# Side-chain recognition between a nanobody and a putative sterol carrier protein

The target was a putative sterol carrier protein from Bacillota.

Target sequence: MSARDELQELVEKMNANPQHIASEKDRIYQINLEESGPLQIVFKAGQVQVVEGAAPDAEVTLIMNEKNFSKMLKDKLNTTMAFMTGGLKVEGKMGLALKLQEIVKLYQ

Starting nanobody, numbered sequentially along the chain: QLQLVESGGGLVQAGGSMRLSCAASGTISLYEVGWHRQAPGKQRELVAKITNVKPTYDDSVKGRFTISRDNTKNTVYLQMNSLKVEDTAVYYCAAEELKDVDKDYWGQGTQVTVSS

Backbone model:
């Protein structure tokens, strides 16, 4: 199962039980996967969707390989270690990277 | 509410060095703290920032500028070496609250002028 397939399954869980995303501000998380290119996790009106491609106005961009993204989606990425070693790069606010990780954790 | 006060700006010749300081009224480990600059007629741009794990730098300043922090003094520093005329700008200290991503705090700015 690809990391993109894992993301789509997680997004379906979020939309089916939106209690932990209902109060989230409208926001785009840009994810640049080193092997397969950019995607967007779009929070809008208490719902989430995945959009292919880059979002030039995203408040945060997370850059990682697909193995690390799969770990993140399963709440198994050591984010501090990944950032320190370069396995995760963050452009924009670090607090938004942490917020996305917290949301993912609530749906495990 | 966090208050930020910059100091250390001024006039310097190209090739020279300058150290900026940003004194915070509170515990800086709760924030991602950084320096931005705005040159005349340009948009404000990130120069450097420091998280709880490591600094990051804009490519235009790598190898010349060093950001650091002293948690006991709640102060963040920007050491600027090998200064160029293009580094001329107002430099702002900014803090982004890690737990509340919509709360940013800004200092008043300090002018850095690099003469040829």
């Amino acid at each position: 199962m690809s990391a993109r397939d894992e993301l789509q399954e997680l997004v379906e869980k979020m939309n089916a039980n939106p209690q932990h995303i209902a109060s989230e501000k409208d926001r785009i998380y840009q994810i640049n996967l080193e092997e397969s290119g950019p995607l967007q996790i779009v929070f809008k009106a208490g719902q989430v969707q995945v959009v292919e491609g880059a979002a030039p106005d995203a408040e945060v961009t997370l850059i990682m390989n697909e193995k690390n993204f799969s770990k993140m989606l399963k709440d198994k990425l050591n984010t501090t270690m990944a950032f320190m070693t370069g396995g995760l790069k963050v452009e924009g606010k670090m607090g938004l990277a942490l917020k996305l990780q917290e949301i993912v954790k609530l749906y495990q | 509410q966090l208050q930020l006060v910059e100091s250390g700006g001024g006039l310097v010749q190209a090739g020279g060095s300058m150290r900026l300081s940003c004194a915070a009224s509170g515990t800086i480990s709760l924030y991602e703290v950084g320096w931005h600059r705005q040159a005349p007629g340009k948009q404000r741009e990130l120069v450097a920032k420091i998280t709880n794990v490591k600094p990051t730098y804009d490519d235009s300043v790598k190898g010349r500028f060093t950001i650091s922090r002293d948690n006991t003094k709640n102060t963040v520093y920007l050491q600027m070496n090998s200064l160029k005329v293009e580094d001329t700008a107002v430099y702002y200290c900014a803090a982004e609250e890690l737990k509340d991503v919509d709360k940013d705090y800004w200092g008043q700015g300090t002018q850095v002028t690099v003469s040829s």

However plausible they appear, all structures and binding effects described here were computed, not measured.

## 1. V101→P

With V101→P in CDR3, the binder was predicted to match the starting design. Valine had lain against target G95 and L96 and made a backbone hydrogen bond to target K93. Proline kept these contacts and also reached target K99. Because proline has no amide hydrogen, the bond presumably ran through its carbonyl. The added contact brought no clear benefit, and the starting design remained the incumbent.

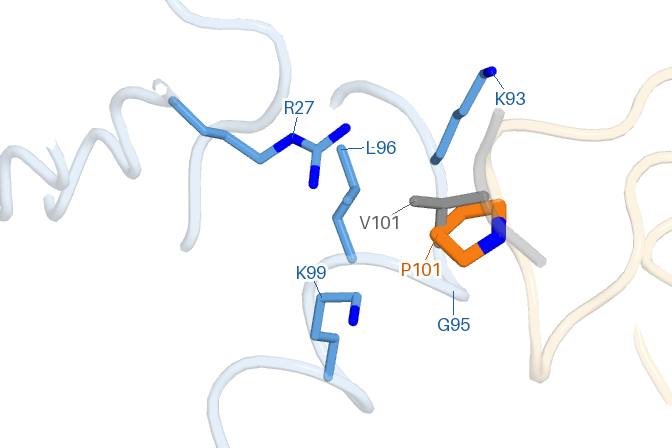
V101→P beside target K93, G95, L96 and K99, with the old side chain gray, the new one orange and target residues blue. Each close-up shows one of several predicted models, with close polar atoms joined by dashes; the text follows the consensus of the predictions, so the two can differ.

## 2. K49→S/L98→S

The model suggested that K49→S/L98→S left affinity far lower than before. In the incumbent, K49 of CDR2 hydrogen-bonded to the backbone of target G92, and L98 of CDR3 rested on target M94. The variant could not be placed reliably on the target. Serine was probably too short for the first role and too small and polar for the second, although the effects could not be separated.

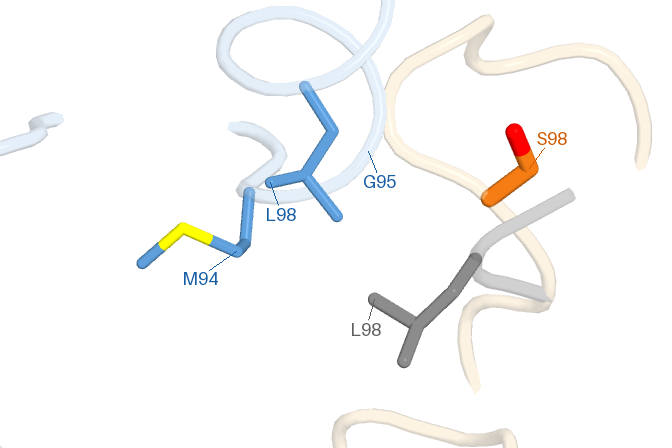
Binder L98→S, with the variant laid onto the earlier design's pose, near target M94, G95 and L98.

## 3. T51→F/N52→M

When T51→F/N52→M was assessed, the binder far outperformed the incumbent in the prediction. Threonine at CDR2 position 51 had touched only target M94, whereas phenylalanine spanned the target's helical residues T80, F83 and M94. Binder N52 had lacked a steady partner, and methionine merely grazed target T80. Nearby, binder K54 gained contact with target M84, while binder V53 lost target F83.

An aromatic ring covering a largely nonpolar patch was the likeliest explanation, though neither mutation was tested alone. Both were carried forward.

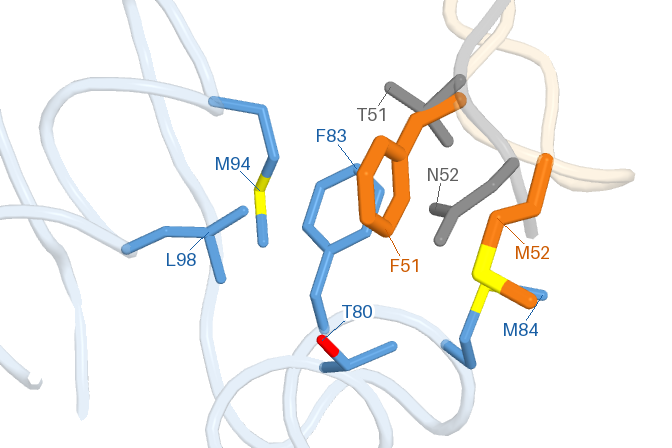
T51→F/N52→M with target T80, F83, M84 and M94.

## 4. E32→L/F51→M

With E32→L/F51→M in place, the binder was predicted to fall far below the incumbent. E32 of CDR1 had hydrogen-bonded to the backbone of target M94, which a leucine side chain cannot do. Methionine kept binder position 51 nonpolar but replaced the flat ring on target T80, F83 and M94 with a flexible chain. No dependable binding geometry emerged, and either change could have been responsible.

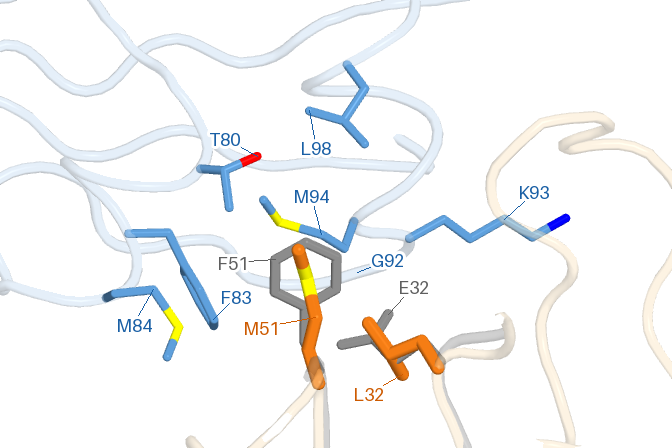
E32→L/F51→M with target T80, F83, K93 and M94.

## 5. L98→M

Modelling indicated that L98→M in the binder lowered affinity. Leucine had only brushed the target's M94, G95 and L98 in the incumbent, while methionine settled more fully against target M94 and G95. The contacts therefore did not explain the decline, though ordering a more flexible side chain may have carried a cost. Leucine was retained.

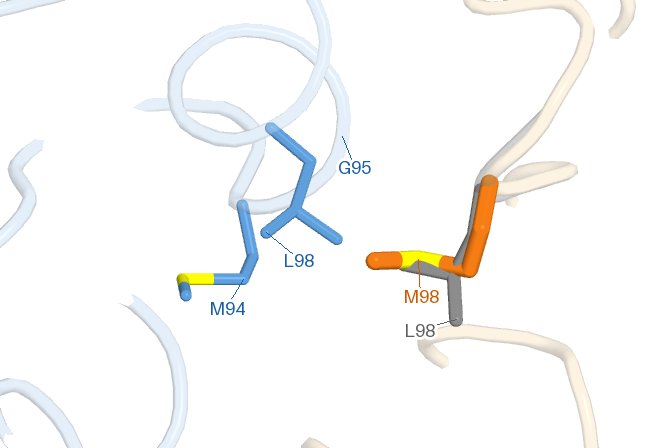
Binder L98→M beside the target's M94, G95 and L98.

## 6. F51→I/K54→E

On assessment, F51→I/K54→E gave a binder expected to perform far worse than the incumbent. Binder K54 had lain along target F83 and M84 and hydrogen-bonded to the F83 backbone. Glutamate cannot replace lysine as a donor to a backbone carbonyl, and isoleucine offers less surface than the ring of binder F51. Both mutations plausibly loosened the hold around target F83, but the modelled complex was too uncertain to show this.

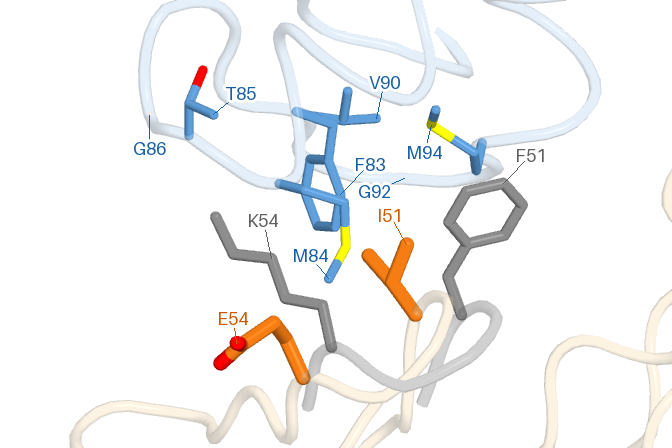
F51→I/K54→E with target F83, M84, G86 and M94.

## 7. V33→M/E96→D

Carrying V33→M/E96→D, the binder was predicted to outperform the incumbent. Neither valine nor methionine at CDR1 position 33 touched the target steadily, and aspartate at CDR3 position 96 lay against target K93 as glutamate had. Elsewhere, binder E32 gained packing against target M94, and binder D104 lost its salt bridge to target K93.

A small resettling of the loops may have helped, but the contacts gave no clear reason to credit either mutation. This variant became the incumbent.

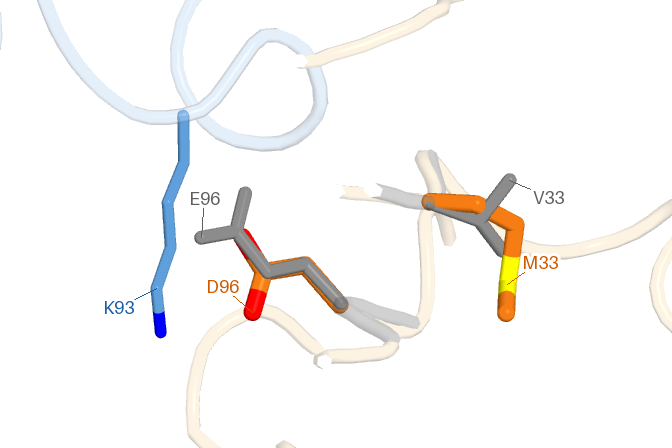
V33→M/E96→D with target K93.

## 8. F51→I/V101→N

The model put affinity far lower after F51→I/V101→N. In the incumbent, F51 covered target T80, F83, M94 and L98, while V101 met target G95, L96 and K99. The variant found no convincing placement. Shrinking one nonpolar contact while making the other polar probably weakened the CDR2 and CDR3 sides of the interface together.

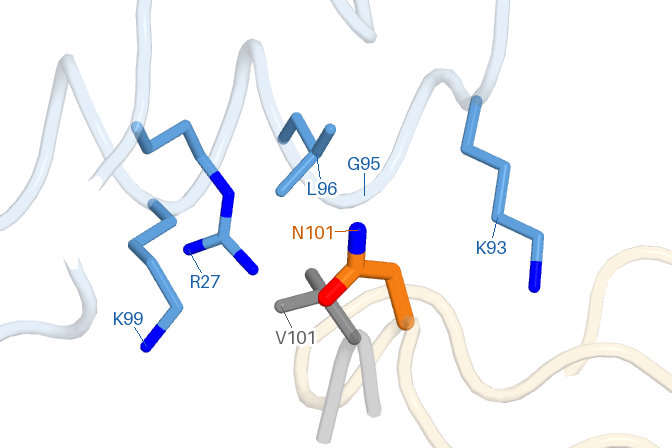
V101→N beside target K93, G95, L96 and K99.

## 9. F51→I/K54→L

Evaluation of F51→I/K54→L predicted a binder far inferior to the incumbent. Isoleucine kept target F83 and M94 but lost the ring's reach to T80 and L98. Leucine lay against target F83 and M84, as lysine had, but without the hydrogen bonds to their backbone.

Binder E32 gained contact with target K93 and a hydrogen bond to the target G95 backbone, and binder M52 settled against target T80. These gains did not compensate, suggesting that nonpolar character alone could not replace the ring's breadth, the lysine's amino group, or both.

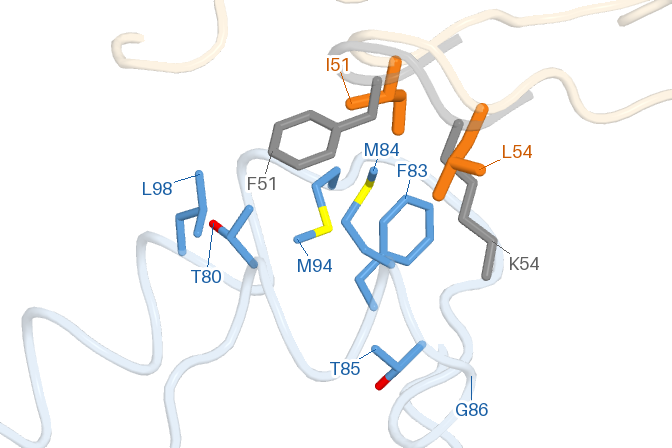
F51→I/K54→L with target T80, F83, M84, M94 and L98.

## 10. D104→N

With D104→N in CDR3, the binder's computed performance was about level with the incumbent's. Aspartate, no longer forming its earlier salt bridge, made only glancing contact with target K93, and asparagine did the same. The negative charge thus appeared dispensable in this setting. The incumbent kept D104.

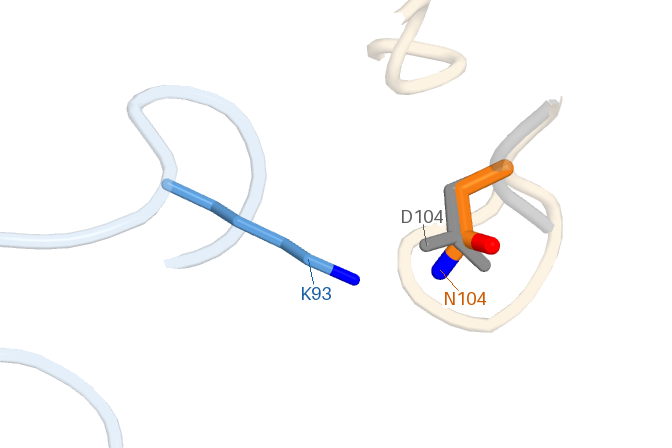
D104→N beside target K93.

## 11. F51→L/K54→F

The calculation suggested that F51→L/K54→F reduced affinity sharply. It yielded no trustworthy arrangement of the complex. Leucine presumably covered less of the patch around target F83 and M94 than binder F51 had. A ring at binder position 54 could not reproduce lysine's hydrogen bonds to the backbone of target F83 and M84, and it may also have crowded the site.

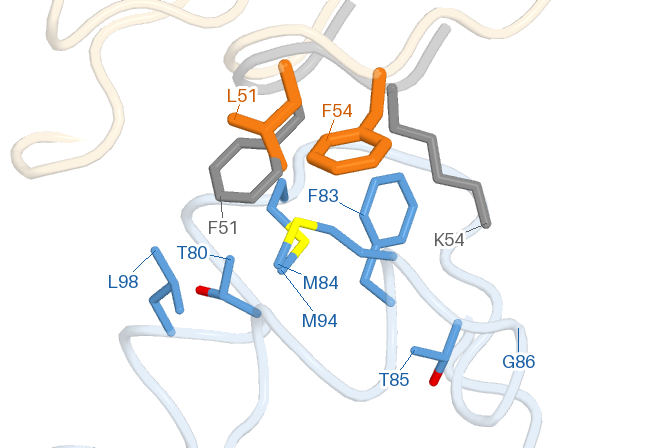
F51→L/K54→F with target T80, F83, M84 and M94.

## 12. F51→I/K103→L

Assessed with F51→I/K103→L, the binder was predicted to trail the incumbent by a wide margin, and its position on the target was unresolved. Binder K103 had made no lasting target contact, so suspicion fell mainly on the loss of the ring against target T80, F83, M94 and L98. An effect of K103→L on the shape of CDR3 could not be excluded.

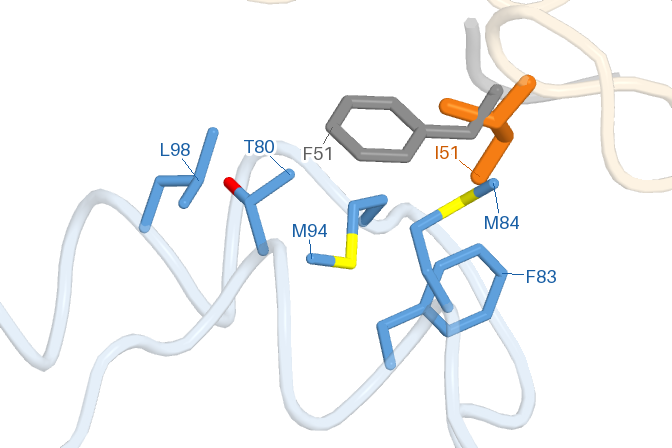
F51→I among target T80, F83, M94 and L98.

## 13. V101→P

With V101→P introduced into the current incumbent, predicted performance was essentially unchanged. Proline preserved valine's backbone hydrogen bond to target K93 and its packing against target G95, L96 and K99. Binder D104 regained a salt bridge to target K93, while binder D102 came near the like charge of target E59, effects that may have offset each other. Valine stayed, although either compact nonpolar residue seemed to serve.

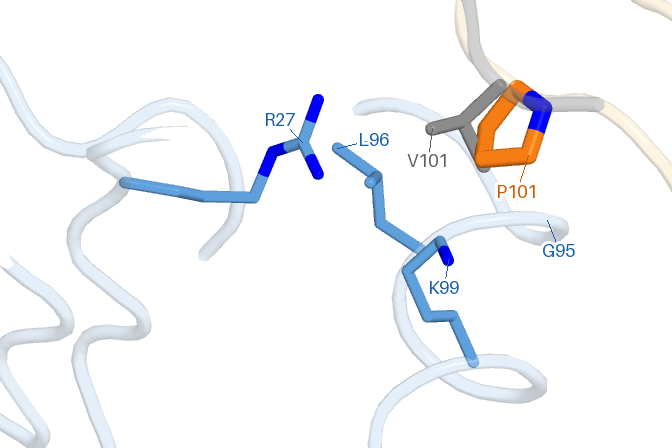
V101→P with target R27, G95, L96 and K99.

## 14. L30→G

The model suggested that L30→G left affinity higher than before. Neither residue at this CDR1 position made steady contact with the target, so direct interactions did not account for the gain. Glycine permits backbone angles that leucine disfavors and may have eased the loop bearing binder E32. The mutation was carried forward.

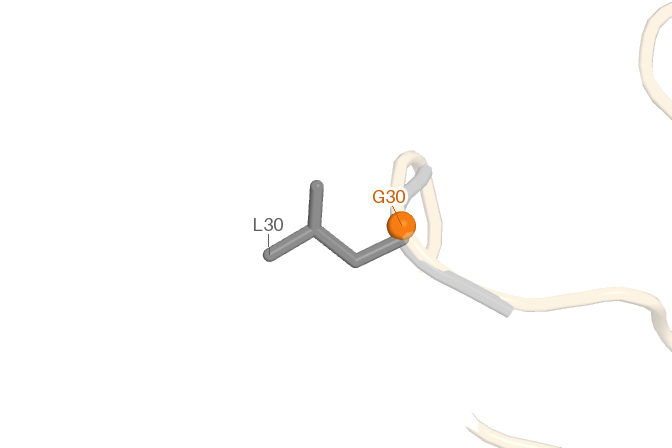
L30→G, with no target residue close enough to be drawn.

## 15. F51→L/V101→F

When F51→L/V101→F was modelled, the binder fell far short of the incumbent and had no well-defined binding mode. Leucine removed the ring that had rested on target T80, F83 and M94. Phenylalanine added bulk where valine had fitted against target G95, L96 and K99, possibly disturbing the backbone hydrogen bond to target K93. The share of each mutation remained unknown.

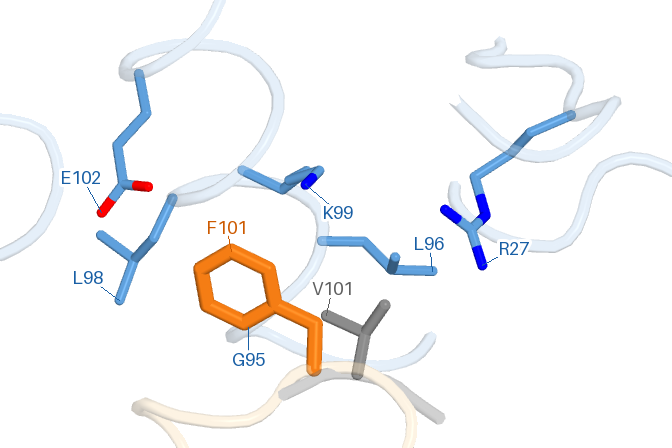
V101→F with target R27, G95, L96 and K99.

## 16. M52→N/K54→Y

With M52→N/K54→Y in place, the binder was expected to underperform the incumbent. Asparagine gave up methionine's light touch on target T80. Tyrosine maintained packing against target F83 and M84 but lost lysine's hydrogen bonds to their backbone, and a restored salt bridge between binder D104 and target K93 did not make up the difference. The missing hydrogen bonds seemed the likelier cause, though M52→N may have contributed.

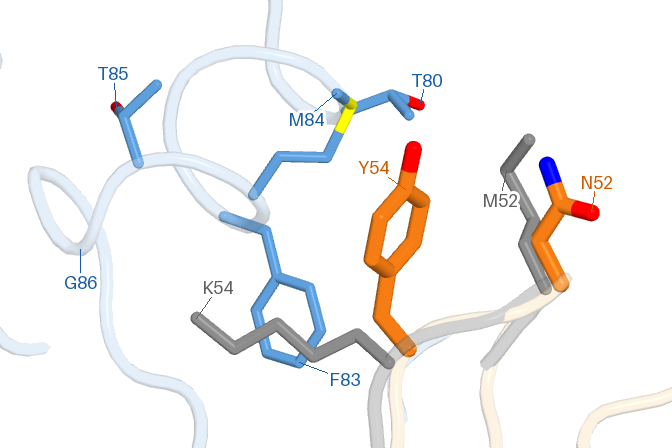
M52→N/K54→Y with target T80, F83 and M84.

## 17. D102→Y

According to the model, D102→Y left affinity far lower than before. This CDR3 aspartate had formed salt bridges with target K25 and R27. Tyrosine still lay against K25 and hydrogen-bonded to R27, but it carried no charge, and binder V101 also lost contact with target K99. As a single mutation, it argued fairly directly that this basic site preferred a compact anion to a bulky neutral partner.

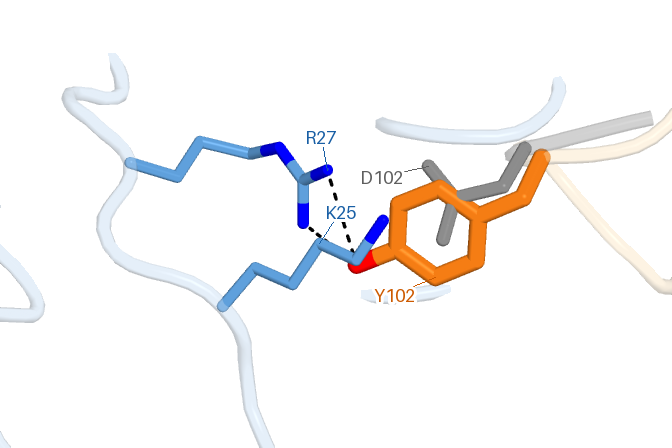
D102→Y beside target K25 and R27.

## 18. M52→T/D104→P

Assessment of M52→T/D104→P predicted a binder much poorer than the incumbent. Threonine skimmed target M84 where methionine had skimmed T80, and proline, like aspartate, scarcely met target K93. Binder D96 gained a salt bridge to target K93, but binder D102 approached the like-charged target E59 and binder V101 lost target K99. These shifts suggested that proline had distorted CDR3, although the threonine could also have played a part. The incumbent stood.

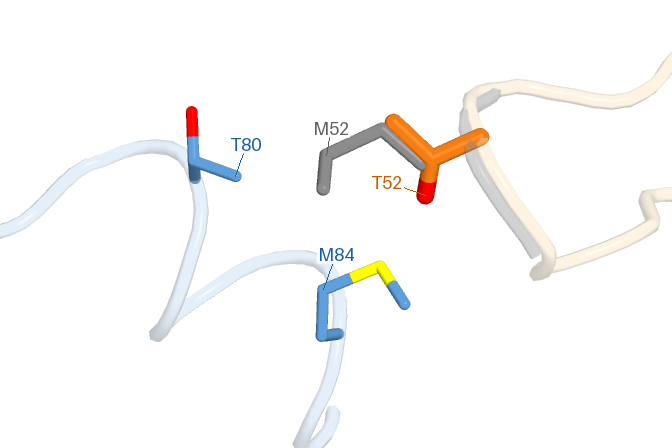
M52→T with target T80 and M84.

## The resulting design and the target's preferences

The best design overall was variant 14, which carried L30→G/V33→M/T51→F/N52→M/E96→D. It was predicted to bind far better than the starting nanobody, and its interface was modelled with confidence.

Final sequence: QLQLVESGGGLVQAGGSMRLSCAASGTISGYEMGWHRQAPGKQRELVAKIFMVKPTYDDSVKGRFTISRDNTKNTVYLQMNSLKVEDTAVYYCAADELKDVDKDYWGQGTQVTVSS

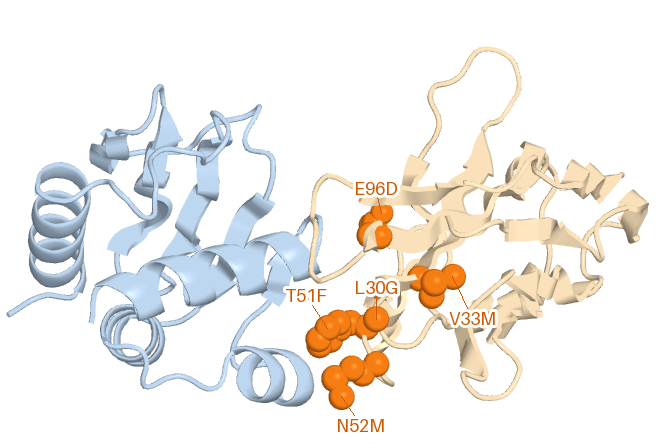
The whole final complex, with the target pale blue, the binder pale orange and the side chains that differ from the start as orange spheres.

In CDR2, the predictions favored a broad aromatic side chain at position 51, covering target T80, F83 and M94. Every variant that replaced this phenylalanine with isoleucine, leucine or methionine fared far worse, although each carried a second mutation. They also favored long hydrogen-bond donors, with binder K54 reaching the backbone of target F83 and M84 and binder K49 that of target G92. In CDR1, E32 likewise engaged the backbone of target M94. The evidence for these polar residues also came from paired mutations.

In CDR3, the predictions favored aspartate at position 102, facing target K25 and R27, and a compact valine or proline at 101, against target G95, L96 and K99. Leucine was preferred to methionine at binder position 98. Binder D96 lay against target K93, while the charge at binder position 104 was dispensable. Away from the contacts, glycine was favored at binder position 30, and M33 was favored in combination with D96.

The changes to avoid, on these predictions, were removing the ring at binder position 51, trading hydrogen bonds to the target backbone for packing alone, putting neutral bulk at 102 and, less certainly, placing proline at 104.